Researcher: The target is a bacterial plasmid stabilization protein: MTIKPVIQRDQAVRDVEHAIDYYLDEGAAQAASDLIDALQAAYRLIGQHPGIGSPRYGYELDIPGLRGRALGHFSYPVLYLERADHIDVLRVLHQRRDLPELLRNLDQD

The starting nanobody, numbered sequentially, is: QLQLVESGGGLVQAGGSMRLSCAASRNFIRLESGWHRQAPGKQRELVAKIKDGGTDEADSVKGRFTISRDNTKNTVYLQMNSLKVEDTAVYYCAAKAGIIDRTYWGQGTQVTVSS

A model of the two together, with the target as the first chain:
Amino acid sequence: MTIKPVIQRDQAVRDVEHAIDYYLDEGAAQAASDLIDALQAAYRLIGQHPGIGSPRYGYELDIPGLRGRALGHFSYPVLYLERADHIDVLRVLHQRRDLPELLRNLDQD
Amino acid sequence: QLQLVESGGGLVQAGGSMRLSCAASRNFIRLESGWHRQAPGKQRELVAKIKDGGTDEADSVKGRFTISRDNTKNTVYLQMNSLKVEDTAVYYCAAKAGIIDRTYWGQGTQVTVSS
Repeated sequence: MTIKPVIQRDQAVRDVEHAIDYYLDEGAAQAASDLIDALQAAYRLIGQHPGIGSPRYGYELDIPGLRGRALGHFSYPVLYLERADHIDVLRVLHQRRDLPELLRNLDQD
Repeated sequence: QLQLVESGGGLVQAGGSMRLSCAASRNFIRLESGWHRQAPGKQRELVAKIKDGGTDEADSVKGRFTISRDNTKNTVYLQMNSLKVEDTAVYYCAAKAGIIDRTYWGQGTQVTVSS
């Protein structure tokens, strides 16, 4: 099967930076390292199987094609769209703090 | 966002030593950091890199240059010894966290080795 490269949008890069910074600022360096591992594993799976993420995020936020993949016990789903030749990672957001508001803002651009 | 600032460059006589510094605005764990250089008319080339698990220096500088890191200052160093005129270049600090699809670059610092 074709493996699609996973490409992060600029804002997703910033989201990941902020999530890592959050744990480092809390003195939780191991959690920051575990988050990085979980992201790497999720990106690999999504590239291999783009349909593995839940479509509920697309339905709930009215963004056609949007899927989300959980990061184990972390509350940071990877939100992505499948494109013709790559996976387009839009956001990696904290599920309770930021997700509904920030996704509405992306959709309005 | 991660920003990198190089310092320590300047003029030095051949055979001399110089230490470059690259200060990062944030401590990103598991960073792979490195130094690159670009001489006039040449392509940018990797000089040395450091990550968890060790360091690696380019063959052209092995034994003369040593990369090191001080995590308490979010700073990576390049110790340059036995400098040669061919080491003259603009030296750039670079950093990449493996999960982040971006290489971060500094502005560069000039190193000039006079004969």

Modeller: All structures and effects on binding here are computed predictions, not measurements.

Researcher: What do I29Y and R30L in CDR1, with K51E in CDR2, do?

Modeller: They are predicted to be deleterious, leaving no reliable pose. Binder R30 can no longer hydrogen-bond to target S33 or pair with D37, a plausible but unisolated cause.

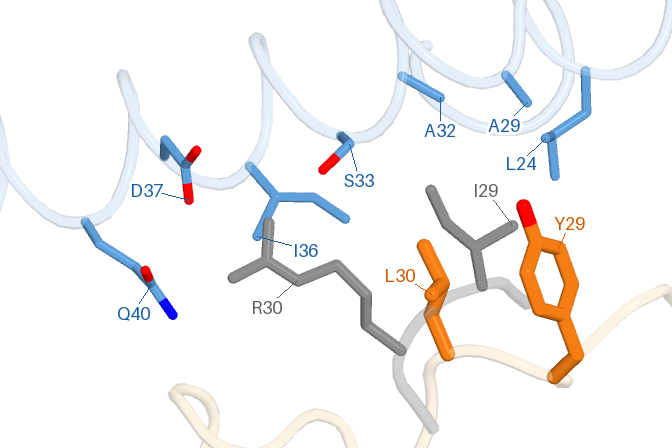
I29Y and R30L overlaid on the earlier pose near target S33, I36 and D37, with old side chains gray, new ones orange and target residues blue. The close-ups each come from a single predicted structure, whose polar contacts are dashed; some don't hold up in repeat predictions, and the text doesn't count them.

Researcher: And R26K and R30S, with D101F in CDR3?

Modeller: The calculation disfavors them and cannot place the binder confidently. The original arginines form salt bridges with target D21, D25 and D37, which lysine and serine may not replace.

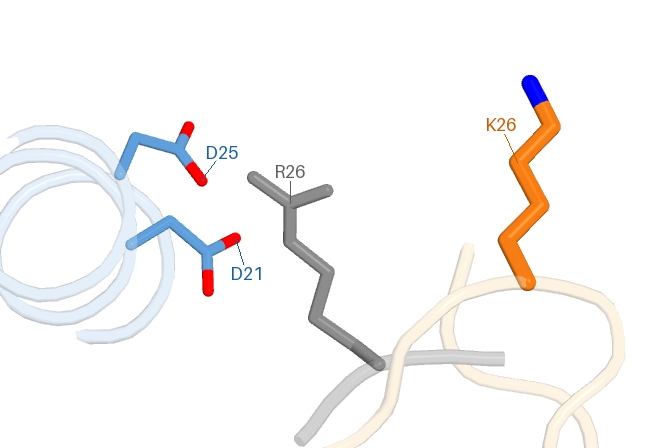
R26K overlaid on the earlier pose beside target D21 and D25.

Researcher: What about I29E alone?

Modeller: It is disfavored, again without a dependable pose. Isoleucine only grazes target L24, A29, A32 and I36, but this nonpolar patch probably accommodates a carboxylate poorly.

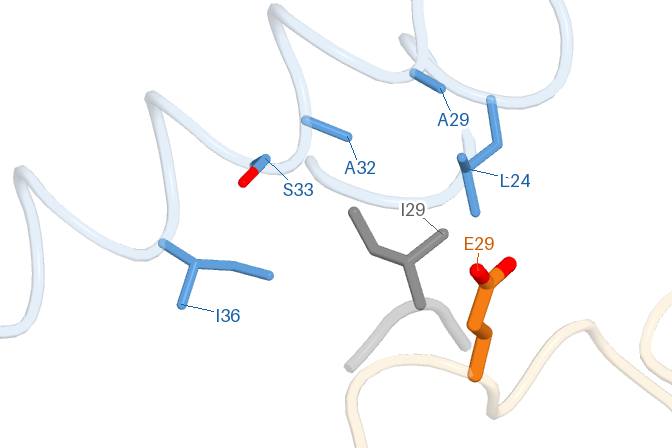
I29E overlaid on the earlier pose near target L24, A29, A32 and I36.

Researcher: Next, N27R in CDR1 with I99V and I100L in CDR3?

Modeller: This round is predicted to be beneficial and becomes the parent sequence. Where asparagine brushes target L24, arginine rests against it and pairs with D21 and D25. The pose shifts: binder V99 retains target L39, Q40 and Y43, while L100 moves from target V16 and E17 to Q8 and Y43. Credit cannot be divided among the substitutions.

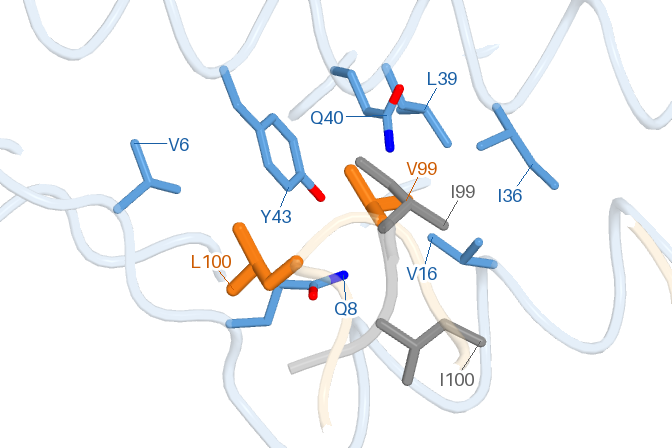
I99V and I100L near target Q8, L39, Q40 and Y43.

Researcher: How do F28I, R30F and L31Y in CDR1 fare?

Modeller: They are favored and carried forward. Binder F30 trades arginine's hydrogen bonds and salt bridge for packing against target I20, L24, A32, S33 and I36, a largely hydrophobic surface that should suit a ring. Binder Y31 gains a hydrogen bond to target E17, so it may contribute too; position 28 still has no stable contact.

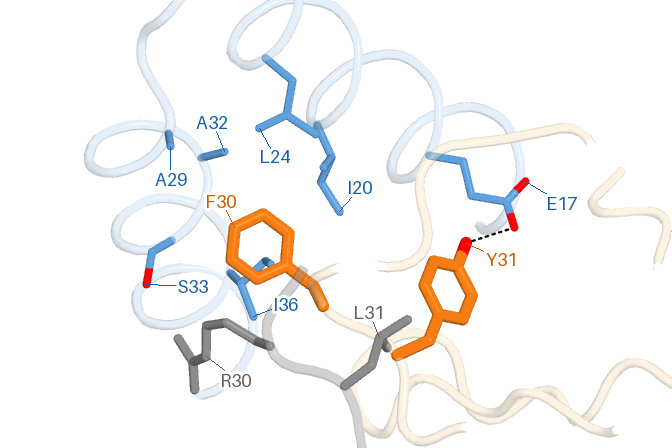
R30F and L31Y with target E17, I20, L24 and I36.

Researcher: What follows from R26K, Y31K and V99I?

Modeller: They are predicted to be strongly deleterious. Binder residue 26 switches its salt bridge from target D21 to E17, while residue 31 leaves target E17 for S33 and D37. In the shifted pose, binder F30 loses target I20, L24 and A32, which may outweigh the extra packing of binder I99.

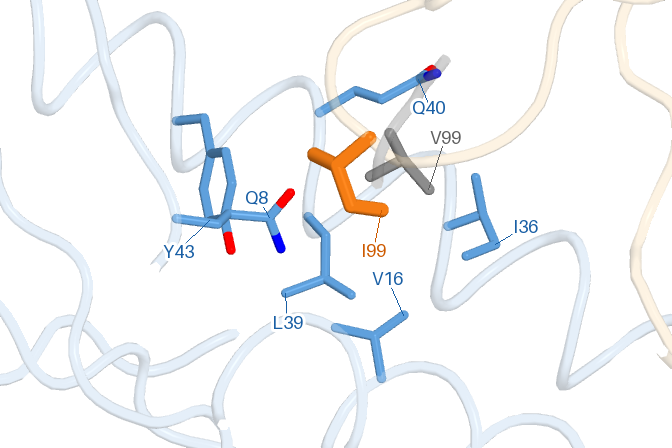
V99I among target V16, I36, L39, Q40 and Y43.

Researcher: And A97L in CDR3?

Modeller: It is predicted to be beneficial and joins the parent sequence. Alanine makes no lasting contact, whereas leucine reaches target I36, taking over from binder V99. The longer nonpolar side chain probably fills that space better.

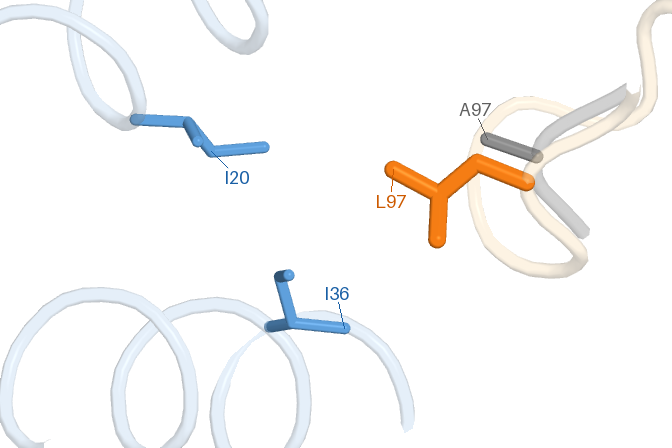
A97L beside target I20 and I36.

Researcher: What of R27S, V99T and R102Y?

Modeller: They are strongly disfavored, and no convincing pose emerges. Salt bridges from binder R27 to target D25 and from binder R102 to target D10 are removed, while threonine brings a hydroxyl to the position facing target L39 and Y43. Their separate effects are unresolved.

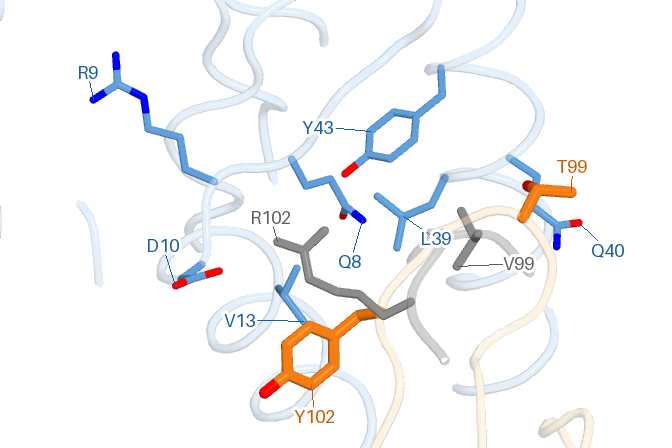
V99T and R102Y near target Q8, D10, V13 and Y43.

Researcher: What does V99G do by itself?

Modeller: It is predicted to be strongly deleterious. Valine lies against target L39, Q40 and Y43, with its backbone hydrogen-bonded to Q8; glycine only skims the site. Lost packing and a more flexible loop are both plausible reasons.

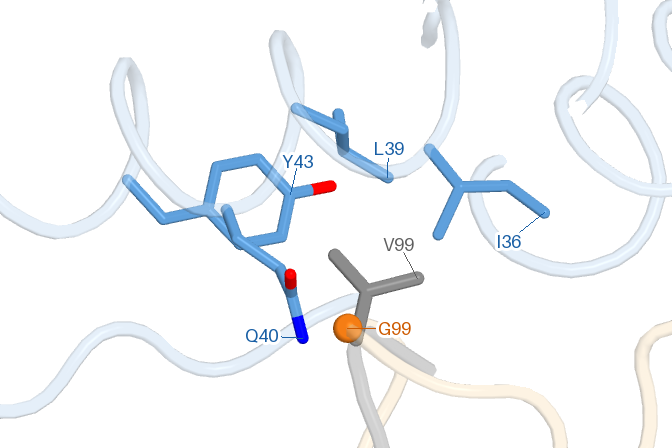
V99G facing target L39, Q40 and Y43.

Researcher: And R27N, I28V and I29K in CDR1?

Modeller: The round is predicted to be neutral, so the parent sequence stays. Binder N27 keeps target L24 but loses D25, while binder R26 gains a salt bridge to target E17. Position 28 remains unengaged, and binder K29 settles against target A29.

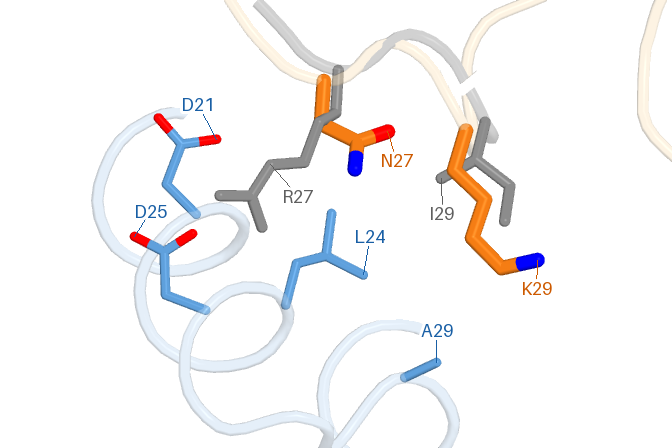
R27N and I29K near target L24, D25 and A29.

Researcher: How about V99N?

Modeller: It is predicted to be neutral and is not kept. Valine's packing disappears, and the backbone hydrogen bond moves from target Q8 to Q40. New polar contacts, from binder Q1 to target D10 and binder R26 to target E17, may compensate.

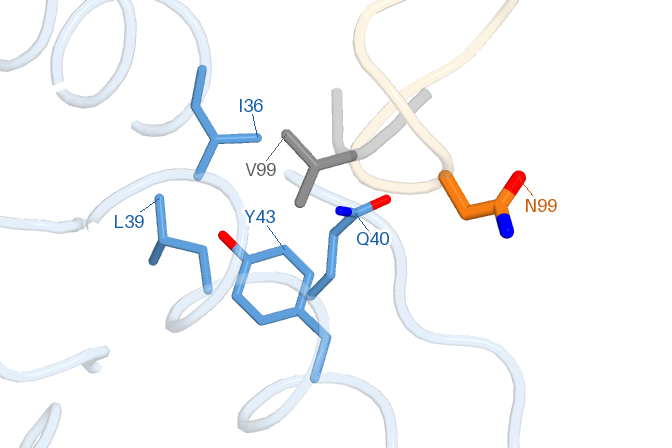
V99N beside target L39, Q40 and Y43.

Researcher: What happens with R27G, L100I and R102K?

Modeller: The calculation strongly disfavors them. Binder G27 disengages, and I100 keeps target V13 and V16 but loses Q8 and E17. Lysine preserves none of binder R102's contacts with target Q8, D10 and V13, suggesting that charge alone cannot replace arginine's reach and hydrogen bonding, though this substitution is not isolated.

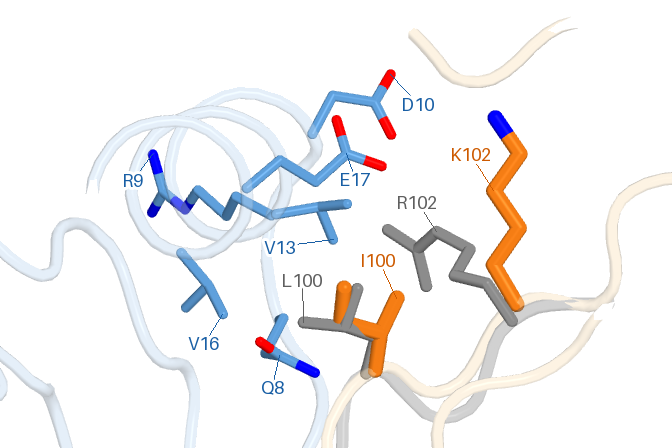
L100I and R102K with target Q8, D10, V13 and V16.

Researcher: And R27N alone?

Modeller: It is predicted to be neutral, leaving the parent sequence unchanged. Contact with target L24 survives, and the D25 salt bridge appears dispensable, perhaps because binder R26 again pairs with target E17.

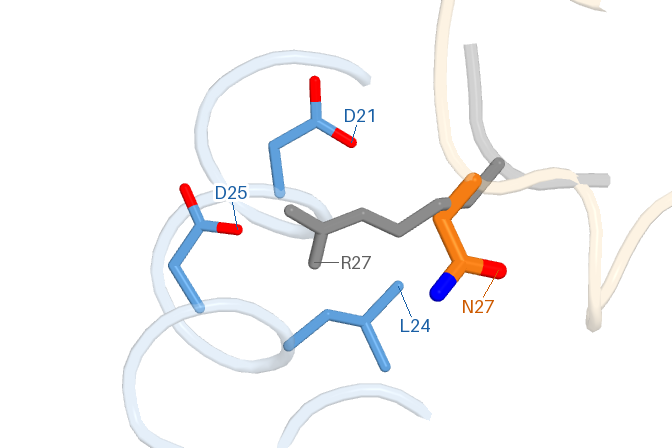
R27N beside target D21, L24 and D25.

Researcher: What about R26M, R27I and D101R?

Modeller: They are predicted to be strongly deleterious. The binder adopts a different pose, with R101 merely brushing target V6. Neither nonpolar replacement can form the arginines' salt bridges to target D21 and D25, which may leave CDR1 unanchored.

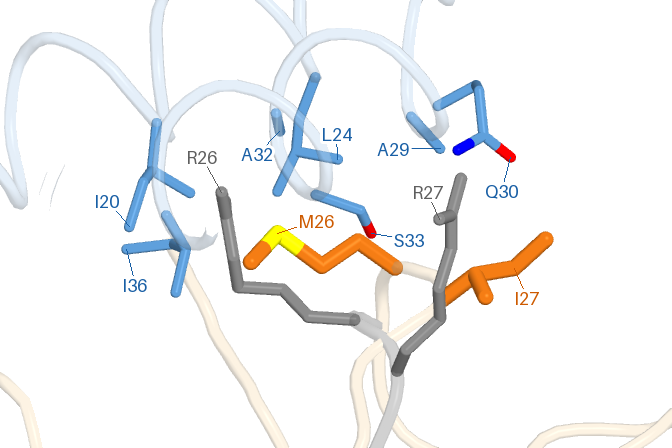
R26M and R27I near target L24, A29 and S33, with the old binder overlaid on the new pose.

Researcher: How do R27N, F30L and L100I compare?

Modeller: They are disfavored. Binder L30 misses target I20 and L24, which phenylalanine covers, and binder I100 again loses target Q8 and E17. Since R27N alone is neutral, these losses are the likelier causes.

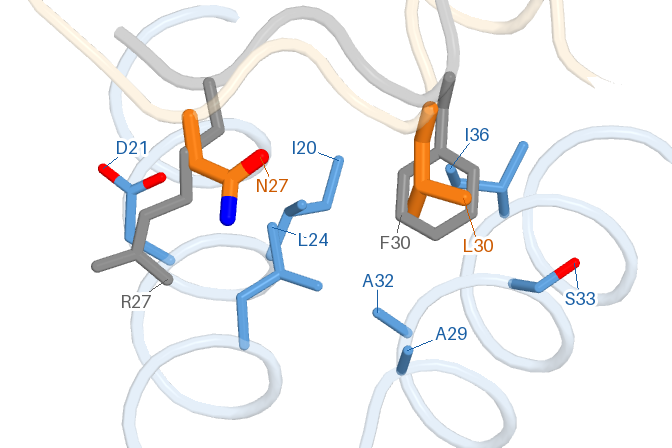
F30L and R27N near target I20, L24, A32 and I36.

Researcher: And V99H?

Modeller: This substitution is predicted to be neutral and is not adopted. Like asparagine, histidine gives up valine's packing and bonds to target Q40 through its backbone. Binder L100 leaves target V13, V16 and E17 for L39 and Q40, possibly filling in for valine.

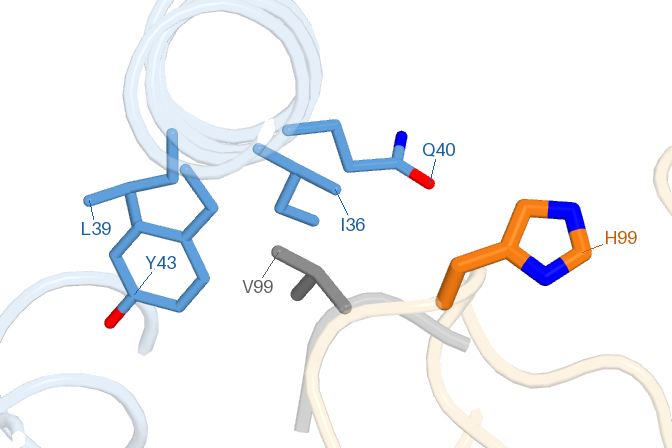
V99H facing target L39, Q40 and Y43.

Researcher: Which design is best overall?

Modeller: The one carrying N27R, F28I, R30F, L31Y, A97L, I99V and I100L. The calculation strongly favors it over the start, with moderate confidence in its interface: QLQLVESGGGLVQAGGSMRLSCAASRRIIFYESGWHRQAPGKQRELVAKIKDGGTDEADSVKGRFTISRDNTKNTVYLQMNSLKVEDTAVYYCAAKLGVLDRTYWGQGTQVTVSS

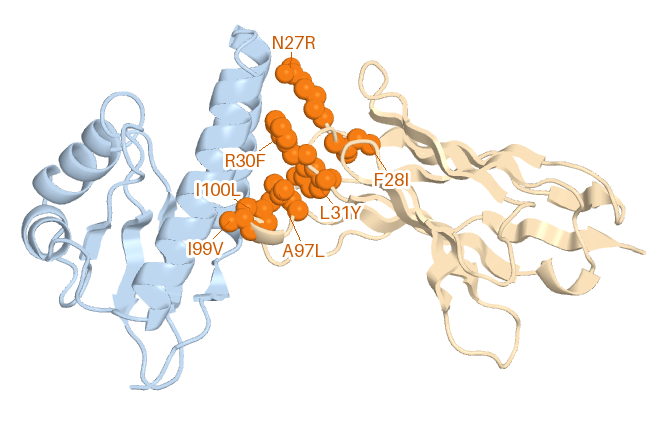
The whole final complex, with the target pale blue, the binder pale orange and side chains that differ from the start as orange spheres.

Researcher: What does this target want from a binder?

Modeller: The predictions favor a hydrophobic center flanked by polar contacts. In the center, they favor aromatic F30 over target I20, L24 and I36, leucine at 97 reaching target I36, and leucine at 100 against target V13 and V16. Only A97L shows its benefit in isolation. Binder V99 covers target L39 and Y43, although asparagine and histidine are tolerated.

At the edges, they favor arginines at 26 and 102 for target D21 and D10. Hydrogen bonds link the CDR3 backbone to target Q8 and binder Y104 to target E17. Binder position 27 accepts arginine or asparagine, both touching target L24.

They disfavor glycine at 99 and, in the starting design, glutamate at 29. On the weaker evidence of combined substitutions, they also argue against shrinking binder F30, changing L100 to isoleucine, or replacing R26 or R102, even with lysine.